# Side-chain swaps in a nanobody against a cyclophilin-like protein

The target was a cyclophilin-like domain-containing protein from Pseudomonas.

Target sequence: MNITIASIVKSTNNKILVEYSTPYGKSLSVFTGPPPKANQKLDVEINIDDEFIWGENLIPSTKNAPSISFDLGFTYITGELIAIEDDGCGALRIGDAIILISIEQKKIILPIFVDIIAKEISIHPTNI

Starting nanobody, numbered sequentially along the chain: QVQLQESGGGLVQPGGSLRLSCAASGFTLNAFNMSWVRQAPGEGREWVSSILRNGKLPYYADSVKGRFTIARDNVKNTLYLLMDSLKSDDTAVYYCARWTLTEDRSTSWGQGTQVTVSS

Co-folded model of the target and the binder:
Amino acid sequence: MNITIASIVKSTNNKILVEYSTPYGKSLSVFTGPPPKANQKLDVEINIDDEFIWGENLIPSTKNAPSISFDLGFTYITGELIAIEDDGCGALRIGDAIILISIEQKKIILPIFVDIIAKEISIHPTNI
Amino acid sequence: QVQLQESGGGLVQPGGSLRLSCAASGFTLNAFNMSWVRQAPGEGREWVSSILRNGKLPYYADSVKGRFTIARDNVKNTLYLLMDSLKSDDTAVYYCARWTLTEDRSTSWGQGTQVTVSS
Repeated sequence: MNITIASIVKSTNNKILVEYSTPYGKSLSVFTGPPPKANQKLDVEINIDDEFIWGENLIPSTKNAPSISFDLGFTYITGELIAIEDDGCGALRIGDAIILISIEQKKIILPIFVDIIAKEISIHPTNI
Repeated sequence: QVQLQESGGGLVQPGGSLRLSCAASGFTLNAFNMSWVRQAPGEGREWVSSILRNGKLPYYADSVKGRFTIARDNVKNTLYLLMDSLKSDDTAVYYCARWTLTEDRSTSWGQGTQVTVSS
């Protein structure tokens, strides 16, 4: 996913926190990699380590377009859930990006748009 | 009528402790996501801690992790923030907030309680 770094909010030995814009909205996440610069354009992969449970941090959405935002300490994502494997691995599509997530099993016809909240989210610059 | 009433703020010395309370009325506390947010003078709002509906594991900002504890008492319909090892940087008005992951994502706020950490 192509992003633009807006600012470095926090930079410590263990954690870099950045504000950034995507085609789908603005967000704030942990950045894993060499410290970026303000206004730097990057291609990143998004990693989400949250466990998603229907009705808690994951619901069906009535929206029909992807979005990303940050508020109240959480990242809010609207995307397409395109697959749920028997082992609980889900595939979440956000525009051109696919993110693998840990998701509770549910008997449901896919794809559908979902709204999620995520706390364990990081962005990783791609070396490709 | 949804109401959130914070209390338990005050003046405390560095290293001291406080317990904040957020009494909820007009809704069942565990049916909603609950958060503590603080605002220092001249600053934007800073997220402090959250507990999700039906969720068991609380979330904390790095600045408060290990020092603050969020707790929910469903019998008293009250949210707590136990604050230990208080620092001058913790001086702020503390608000509790009720929110859900619905399509309009409405947030309800309390009036706030002042915490002042000063020697």

Every verdict on binding came from a computed assessment of a predicted interface, so neither structures nor outcomes were measured.

## Leu52 to Tyr, Arg53 to Leu, Asn54 to Lys and Thr102 to Asn

These four swaps gave a large predicted loss, and the starting design was kept. In the binder's CDR2 loop, Leu52 had rested against target Phe74 and Ile117, while the other three residues made little or no contact. The candidate could not be placed reliably on the target. A bulkier tyrosine may have fitted that hydrophobic patch poorly, but its effect was not isolated.

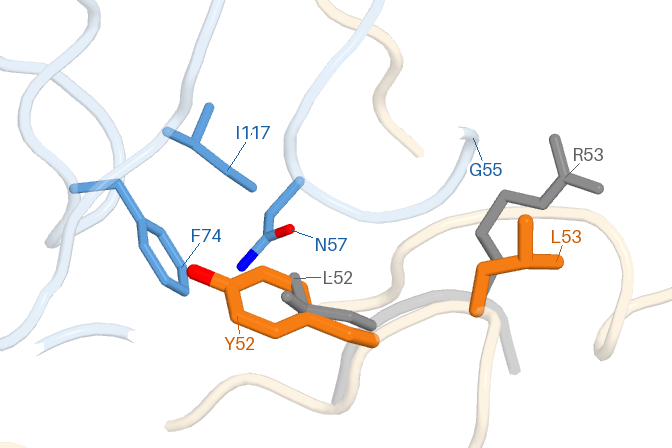
Leu52 to Tyr and Arg53 to Leu are overlaid on the earlier pose near target Phe74 and Ile117, with old side chains gray, new ones orange and target residues blue. Here and below, any dashes link polar atoms that lie close in one sampled model; the description keeps to bonds found in a majority of the models.

## Arg53 to Gln, Trp99 to Met, Leu101 to Phe and Thr102 to Leu

Predicted binding was far weaker for this candidate than for the start. Two of the replaced CDR3 residues had made broad contact: Trp99 with target Leu72, Phe74, Tyr76 and Ile117, and Leu101 with a neighboring patch that included target Ile59 and Ile116. Reshaping both at once may have spoiled the fit, although no dependable model of the complex emerged to show how.

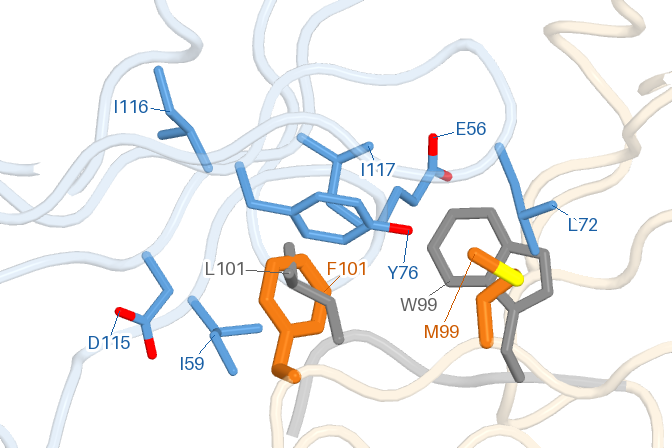
Leu101 to Phe and Trp99 to Met are shown with target Ile59, Leu72, Tyr76 and Ile117.

## Arg53 to His, Asn54 to His, Trp99 to Tyr and Leu101 to Ser

With these swaps, computed binding went down sharply from the start, and the binder's position became uncertain. Serine is small and polar, a poor substitute for a leucine lying among target Ile59, Ile116 and Ile117. Lost hydrophobic contact was therefore a plausible cause, though the other three swaps could have contributed.

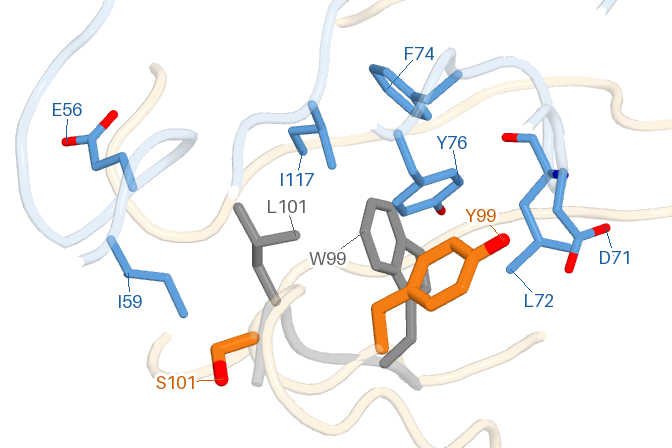
Trp99 to Tyr and Leu101 to Ser are overlaid on the earlier pose beside target Ile59, Phe74, Tyr76 and Ile117.

## Leu57 to Arg, Thr100 to Asp, Asp104 to Gly and Arg105 to Pro

This candidate brought a predicted gain and became the best design so far, carrying all four swaps forward. Of these positions, only 105 touched the target consistently: arginine had lain against target Tyr76, whereas proline met target Asp71. Proline restricts the backbone and glycine permits unusual turns, so the pair may have favored a useful CDR3 shape. The contacts alone did not explain the gain.

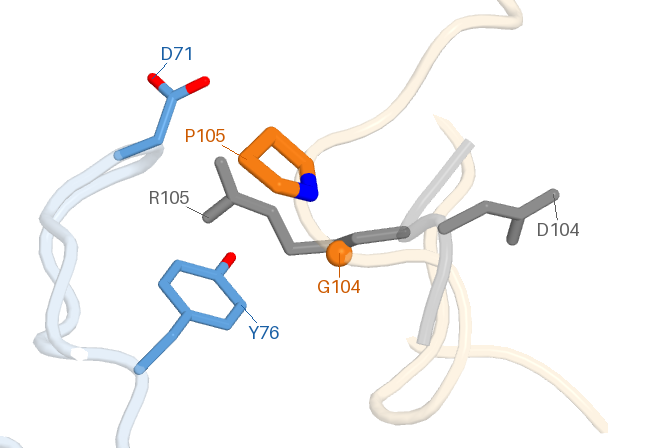
Arg105 to Pro and Asp104 to Gly appear near target Asp71 and Tyr76, with the old binder laid onto the new pose.

## Ser50 to Asp, Tyr59 to Phe, Leu101 to Phe and Gly104 to Leu

Predicted affinity decreased greatly relative to the best design so far, and these swaps were dropped. Binder Ser50 and Tyr59 had both touched target Phe74, with Tyr59 also reaching target Lys119. Burying a charged aspartate beside a nonpolar ring would be costly, but with four changes and no trustworthy pose, that remained only one possible cause.

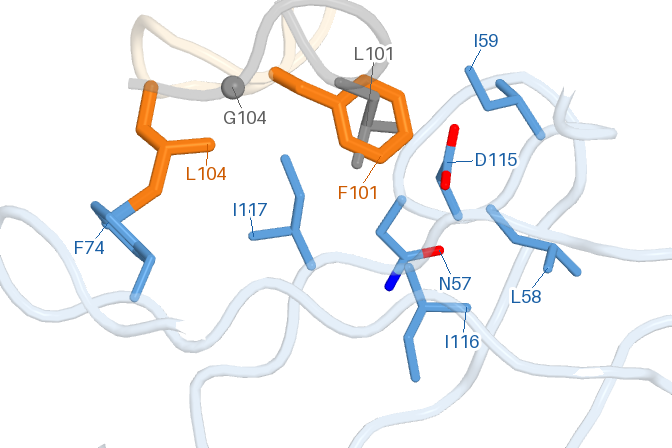
Leu101 to Phe and Gly104 to Leu are shown with target Ile59, Phe74, Asp115 and Ile117.

## Gly55 to Phe

Swapping binder Gly55 to Phe made predicted binding weaker, so the glycine stayed. This CDR2 residue had only grazed target Glu56, and the new ring made fuller contact with it. Binder Asn54 also gained contact with that glutamate, and binder Pro105 with target Tyr76. The added contacts did not account for the loss; perhaps the loop needed glycine's flexibility, or the acidic neighbor offered a nonpolar ring little in return.

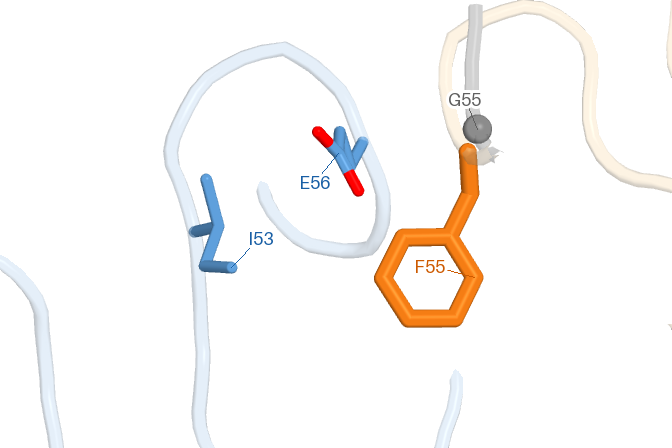
Binder Gly55 to Phe is shown beside target Ile53 and Glu56.

## Ser35 to Gly, Ser50 to Asn, Gly55 to Lys and Tyr59 to Val

A large predicted loss followed these swaps, and none was kept. Valine was probably too short to replace binder Tyr59 against target Phe74 and Lys119, and asparagine added polar bulk where binder Ser50 had met the same ring. Lysine at binder position 55 might in principle have paired with target Glu56, but no reliable arrangement of the complex was found.

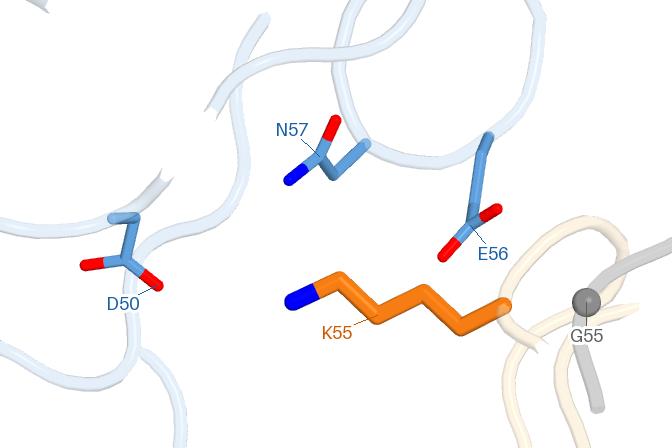
Binder Gly55 to Lys is overlaid on the earlier pose near target Asp50, Glu56 and Asn57.

## Trp99 to Val

Predicted affinity increased when Trp99 was swapped to Val, making this the best design so far. The tryptophan had spanned target Leu72, Phe74, Tyr76 and Ile117, whereas valine touched only Tyr76.

The surroundings shifted too. Binder Leu101 left target Ile59 and Asp115 and formed a backbone hydrogen bond to target Lys63. Binder Pro105 reached target Tyr76, and the salt bridge between binder Asp62 and target Lys15 disappeared. A compact, branched residue may have let CDR3 settle more comfortably, even though it covered less of the target itself.

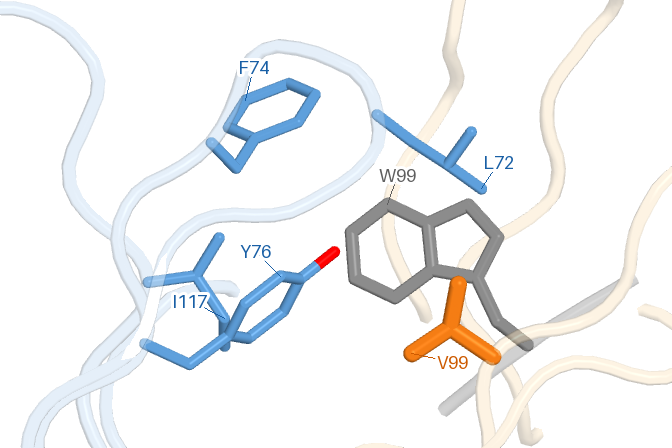
Trp99 to Val is shown among target Leu72, Phe74, Tyr76 and Ile117.

## Glu103 to Gly

On its own, Glu103 to Gly sent computed binding down steeply and was not retained. Both residues merely brushed target Lys63, so direct contact explained little. Elsewhere, hydrogen bonds from the binder's Leu101 backbone to target Lys63 and from binder Asn54 to the target's Gly55 backbone were lost. Binder Arg53 bonded to that glycine instead, and Leu101 returned to target Ile59, suggesting an indirect effect on how the loops sat.

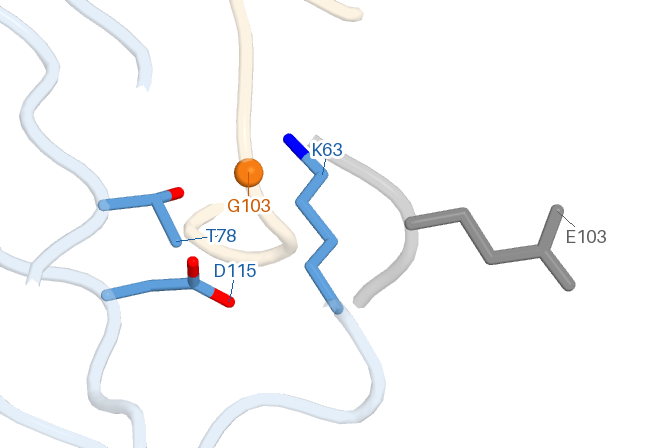
Glu103 to Gly appears near target Lys63, Thr78 and Asp115, with the old binder laid onto the new pose.

## Lys56 to Asn, Leu101 to Phe and Glu103 to Gly

Together, these swaps made predicted binding stronger, and all three entered the best design so far. Binder Phe101 gave up the leucine's contacts with target Lys63 and Tyr76 but spread across target Asn57, Leu58, Ile59, Asp115 and Ile117, a broad strand surface suited to a flat ring. Binder Thr102 gained contact with target Asp115 and the Asp62 salt bridge returned, while binder Asn56 and Gly103 made little or no contact.

Phe101 had appeared in two losing candidates, both lacking Val99, and Gly103 had lost on its own. Their value apparently depended on the surrounding sequence, and no single swap could take the credit.

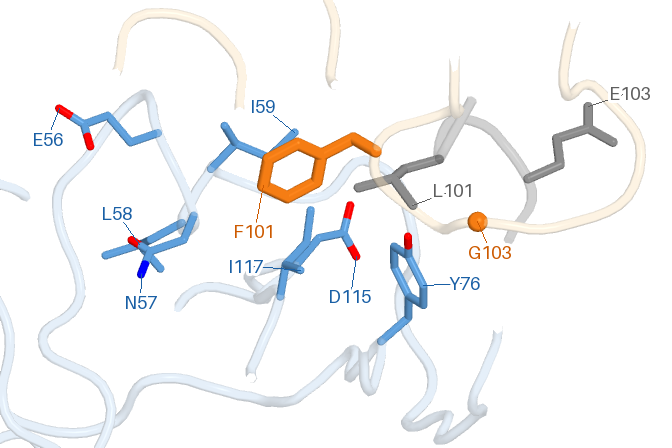
Leu101 to Phe and Glu103 to Gly are shown with target Asn57, Leu58, Ile59, Asp115 and Ile117.

## Asn33 to Val, Pro58 to Thr, Thr102 to Gly and Thr107 to Ile

Computed binding went up with this set, which was carried forward as the best design so far. In CDR1, Val33 settled against target Ile117, which asparagine had only skimmed. In CDR3, Ile107 reached target Leu72, where threonine had made no lasting contact. Both swaps matched a nonpolar side chain to a nonpolar partner, a likely but unproven source of the gain.

Binder Gly102 kept only a faint touch on target Ile59 and Asp115, and binder Thr58 stayed clear of the interface. The Asp62 salt bridge was lost again, suggesting that it was dispensable.

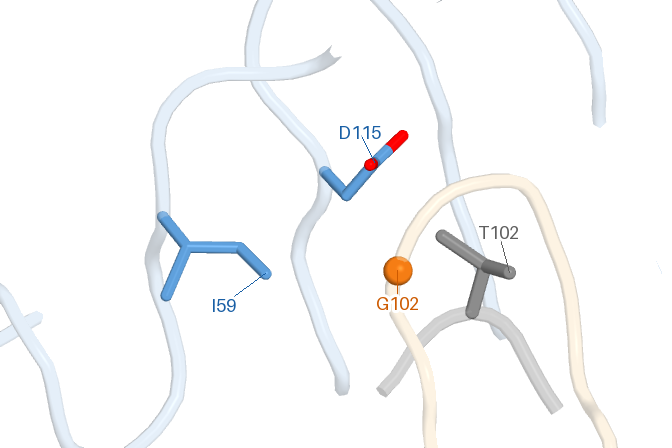
Thr102 to Gly appears beside target Ile59 and Asp115, with the old binder laid onto the new pose.

## Val99 to Phe, Phe101 to Tyr, Gly103 to His and Ile107 to Met

These CDR3 swaps produced a large predicted loss and were discarded. In the best design so far, Val99 and Phe101 both touched target Tyr76, Ile107 touched target Leu72, and the Gly103 backbone formed a hydrogen bond to target Asp115. Each replacement was bulkier or longer, so crowding was a reasonable guess, but the modelled complex was too uncertain to confirm it.

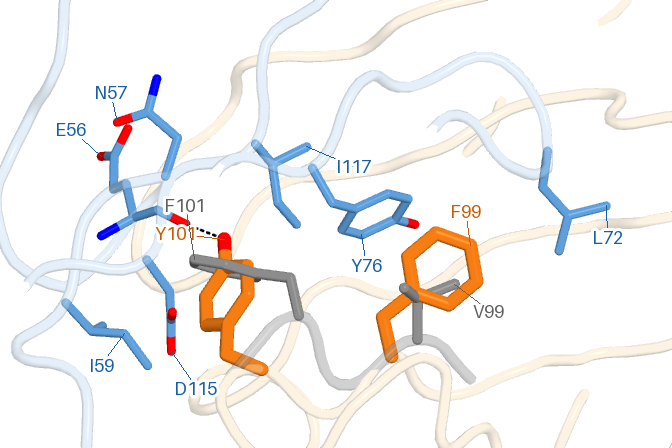
Phe101 to Tyr and Val99 to Phe are shown with target Ile59, Leu72, Tyr76 and Ile117.

## Arg53 to His, Ala97 to Phe and Phe101 to Leu

Predicted affinity decreased sharply for this candidate, leaving the best design so far unchanged. Binder Arg53 had hydrogen-bonded to the backbone of target Gly55, which a shorter histidine might not reach. The swaps also put a large ring where Ala97 had just reached target Leu72, and removed the ring at position 101. Without a credible pose, these effects could not be separated.

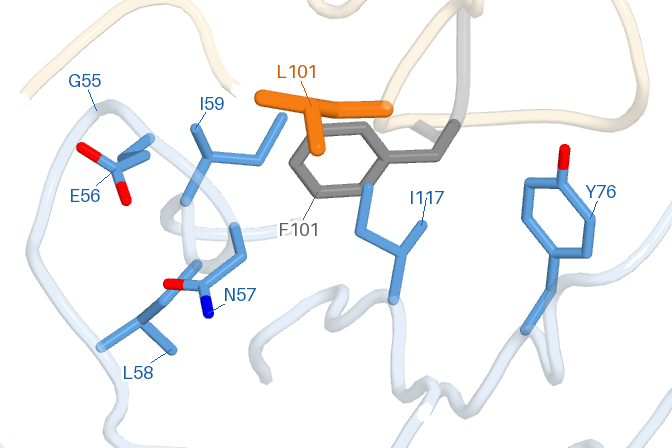
Phe101 to Leu is shown near target Asn57, Ile59, Tyr76 and Ile117.

## Gly55 to Arg, Phe101 to Lys and Gly102 to Arg

Adding these three positive charges made predicted binding much weaker, and the candidate was set aside. Target Glu56 and Asp115 lay nearby as possible partners, yet no convincing complex was predicted. Lysine probably suited the isoleucines around binder position 101 poorly, and replacing two glycines may also have strained the loops.

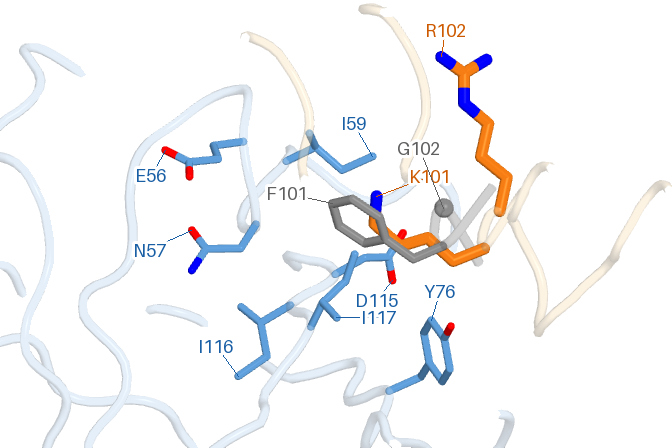
Phe101 to Lys and Gly102 to Arg are shown with target Glu56, Ile59, Asp115 and Ile117.

## Ser50 to Gly, Arg53 to Leu, Phe101 to Leu and Pro105 to Thr

The result of these swaps was a predicted loss against the best design so far. Binder Leu101 still met target Ile59, Tyr76 and Ile117 but missed Asn57, Asp115 and Ile116. The hydrogen bonds from binder positions 53 and 103 vanished, and binder Gly50 and Thr105 made only glancing contacts. New interactions, including binder Val33 and Leu52 against target Phe74, apparently did not compensate.

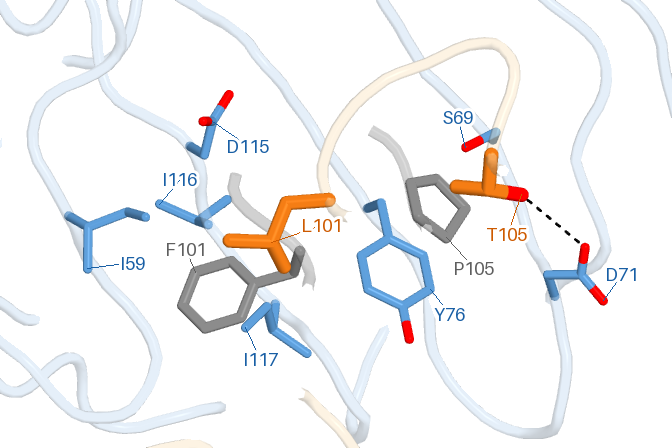
Phe101 to Leu and Pro105 to Thr are shown with target Ile59, Ser69, Asp71, Tyr76 and Ile117.

## Arg57 to Leu, Phe101 to Pro and Pro105 to Arg

Computed binding went down a long way, so none of these swaps was adopted. Binder Pro101 retained contact with only target Tyr76 and Ile117. Binder Leu57 lay against target Glu56 and Asn57 but could not reproduce the arginine's hydrogen bond to the backbone of target Glu51. Fresh hydrogen bonds, including one from binder Arg105 to target Ser69, seemed a poor exchange for what was lost.

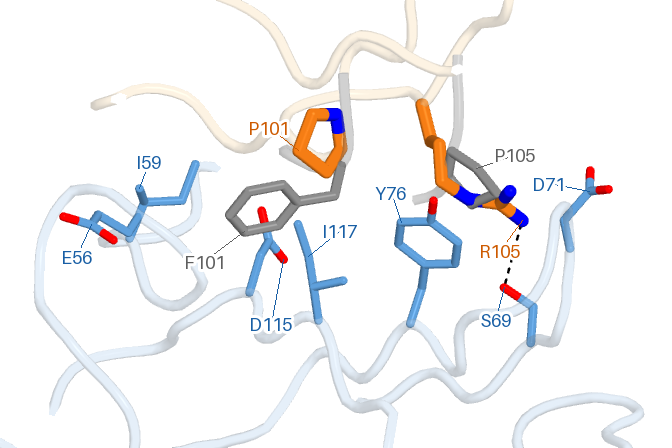
Phe101 to Pro and Pro105 to Arg are shown with target Ser69, Asp71, Tyr76 and Ile117.

## Phe101 to Pro

By itself, Phe101 to Pro caused a large predicted loss and was rejected. Phenylalanine had covered target Asn57, Ile59, Tyr76, Asp115, Ile116 and Ile117, whereas proline scarcely reached Ile59 and Asp115. The backbone hydrogen bond from binder Gly103 to target Asp115 also disappeared, and the CDR2 contacts shifted. This swap isolated the importance of position 101, although the loss could have reflected both the missing aromatic ring and proline's constraint on the backbone.

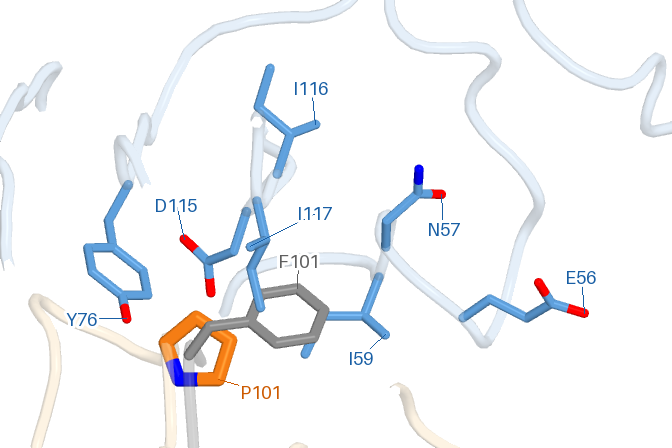
Phe101 to Pro is shown among target Asn57, Ile59, Tyr76, Asp115, Ile116 and Ile117.

## The final design and what the target favored

The best design overall was the candidate that added Val33, Thr58, Gly102 and Ile107. It inherited Asn56, Arg57, Val99, Asp100, Phe101, Gly103, Gly104 and Pro105, and its predicted binding was far stronger than that of the start, with a confidently modelled interface.

Final sequence: QVQLQESGGGLVQPGGSLRLSCAASGFTLNAFVMSWVRQAPGEGREWVSSILRNGNRTYYADSVKGRFTIARDNVKNTLYLLMDSLKSDDTAVYYCARVDFGGGPSISWGQGTQVTVSS

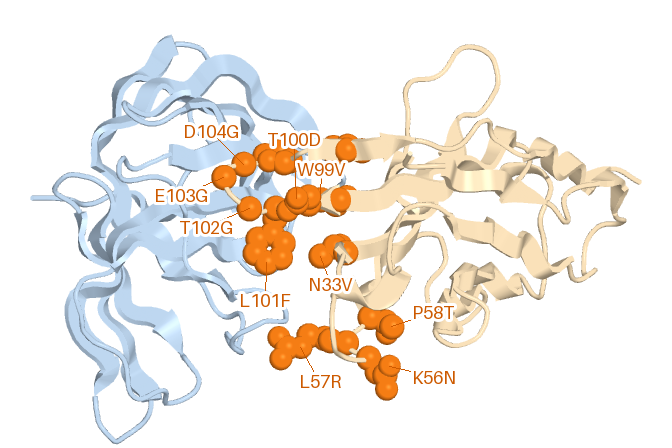
The whole final complex is shown with the target pale blue, the binder pale orange and the side chains that differ from the start as orange spheres.

The predictions favored nonpolar side chains of well-matched size on the target's strands. Binder Phe101 covered the patch around target Ile59, Tyr76 and Ile117, accompanied by a compact Val99. Binder Val33 met target Ile117, while Ile107 joined framework Val37, Trp47 and Trp109 around target Leu72. Target Phe74 was held by binder Trp47, the small Ser50 and the aromatic Tyr59.

The favored hydrogen bonds all involved backbone atoms. The polar side chains of binder Arg53 and Asn54 reached the main chain of target Gly55, binder Arg57 reached that of target Glu51, and the backbone of binder Gly103 bonded to target Asp115.

The predictions argued most directly against proline at binder position 101 and phenylalanine at binder position 55. Combinations also fared poorly when they put serine or lysine at 101, enlarged Ser50 or Val99, or removed Arg53. The glycine-rich CDR3 was favored only in context, since Gly103 gave a predicted loss alone but belonged to a predicted gain alongside Asn56 and Phe101.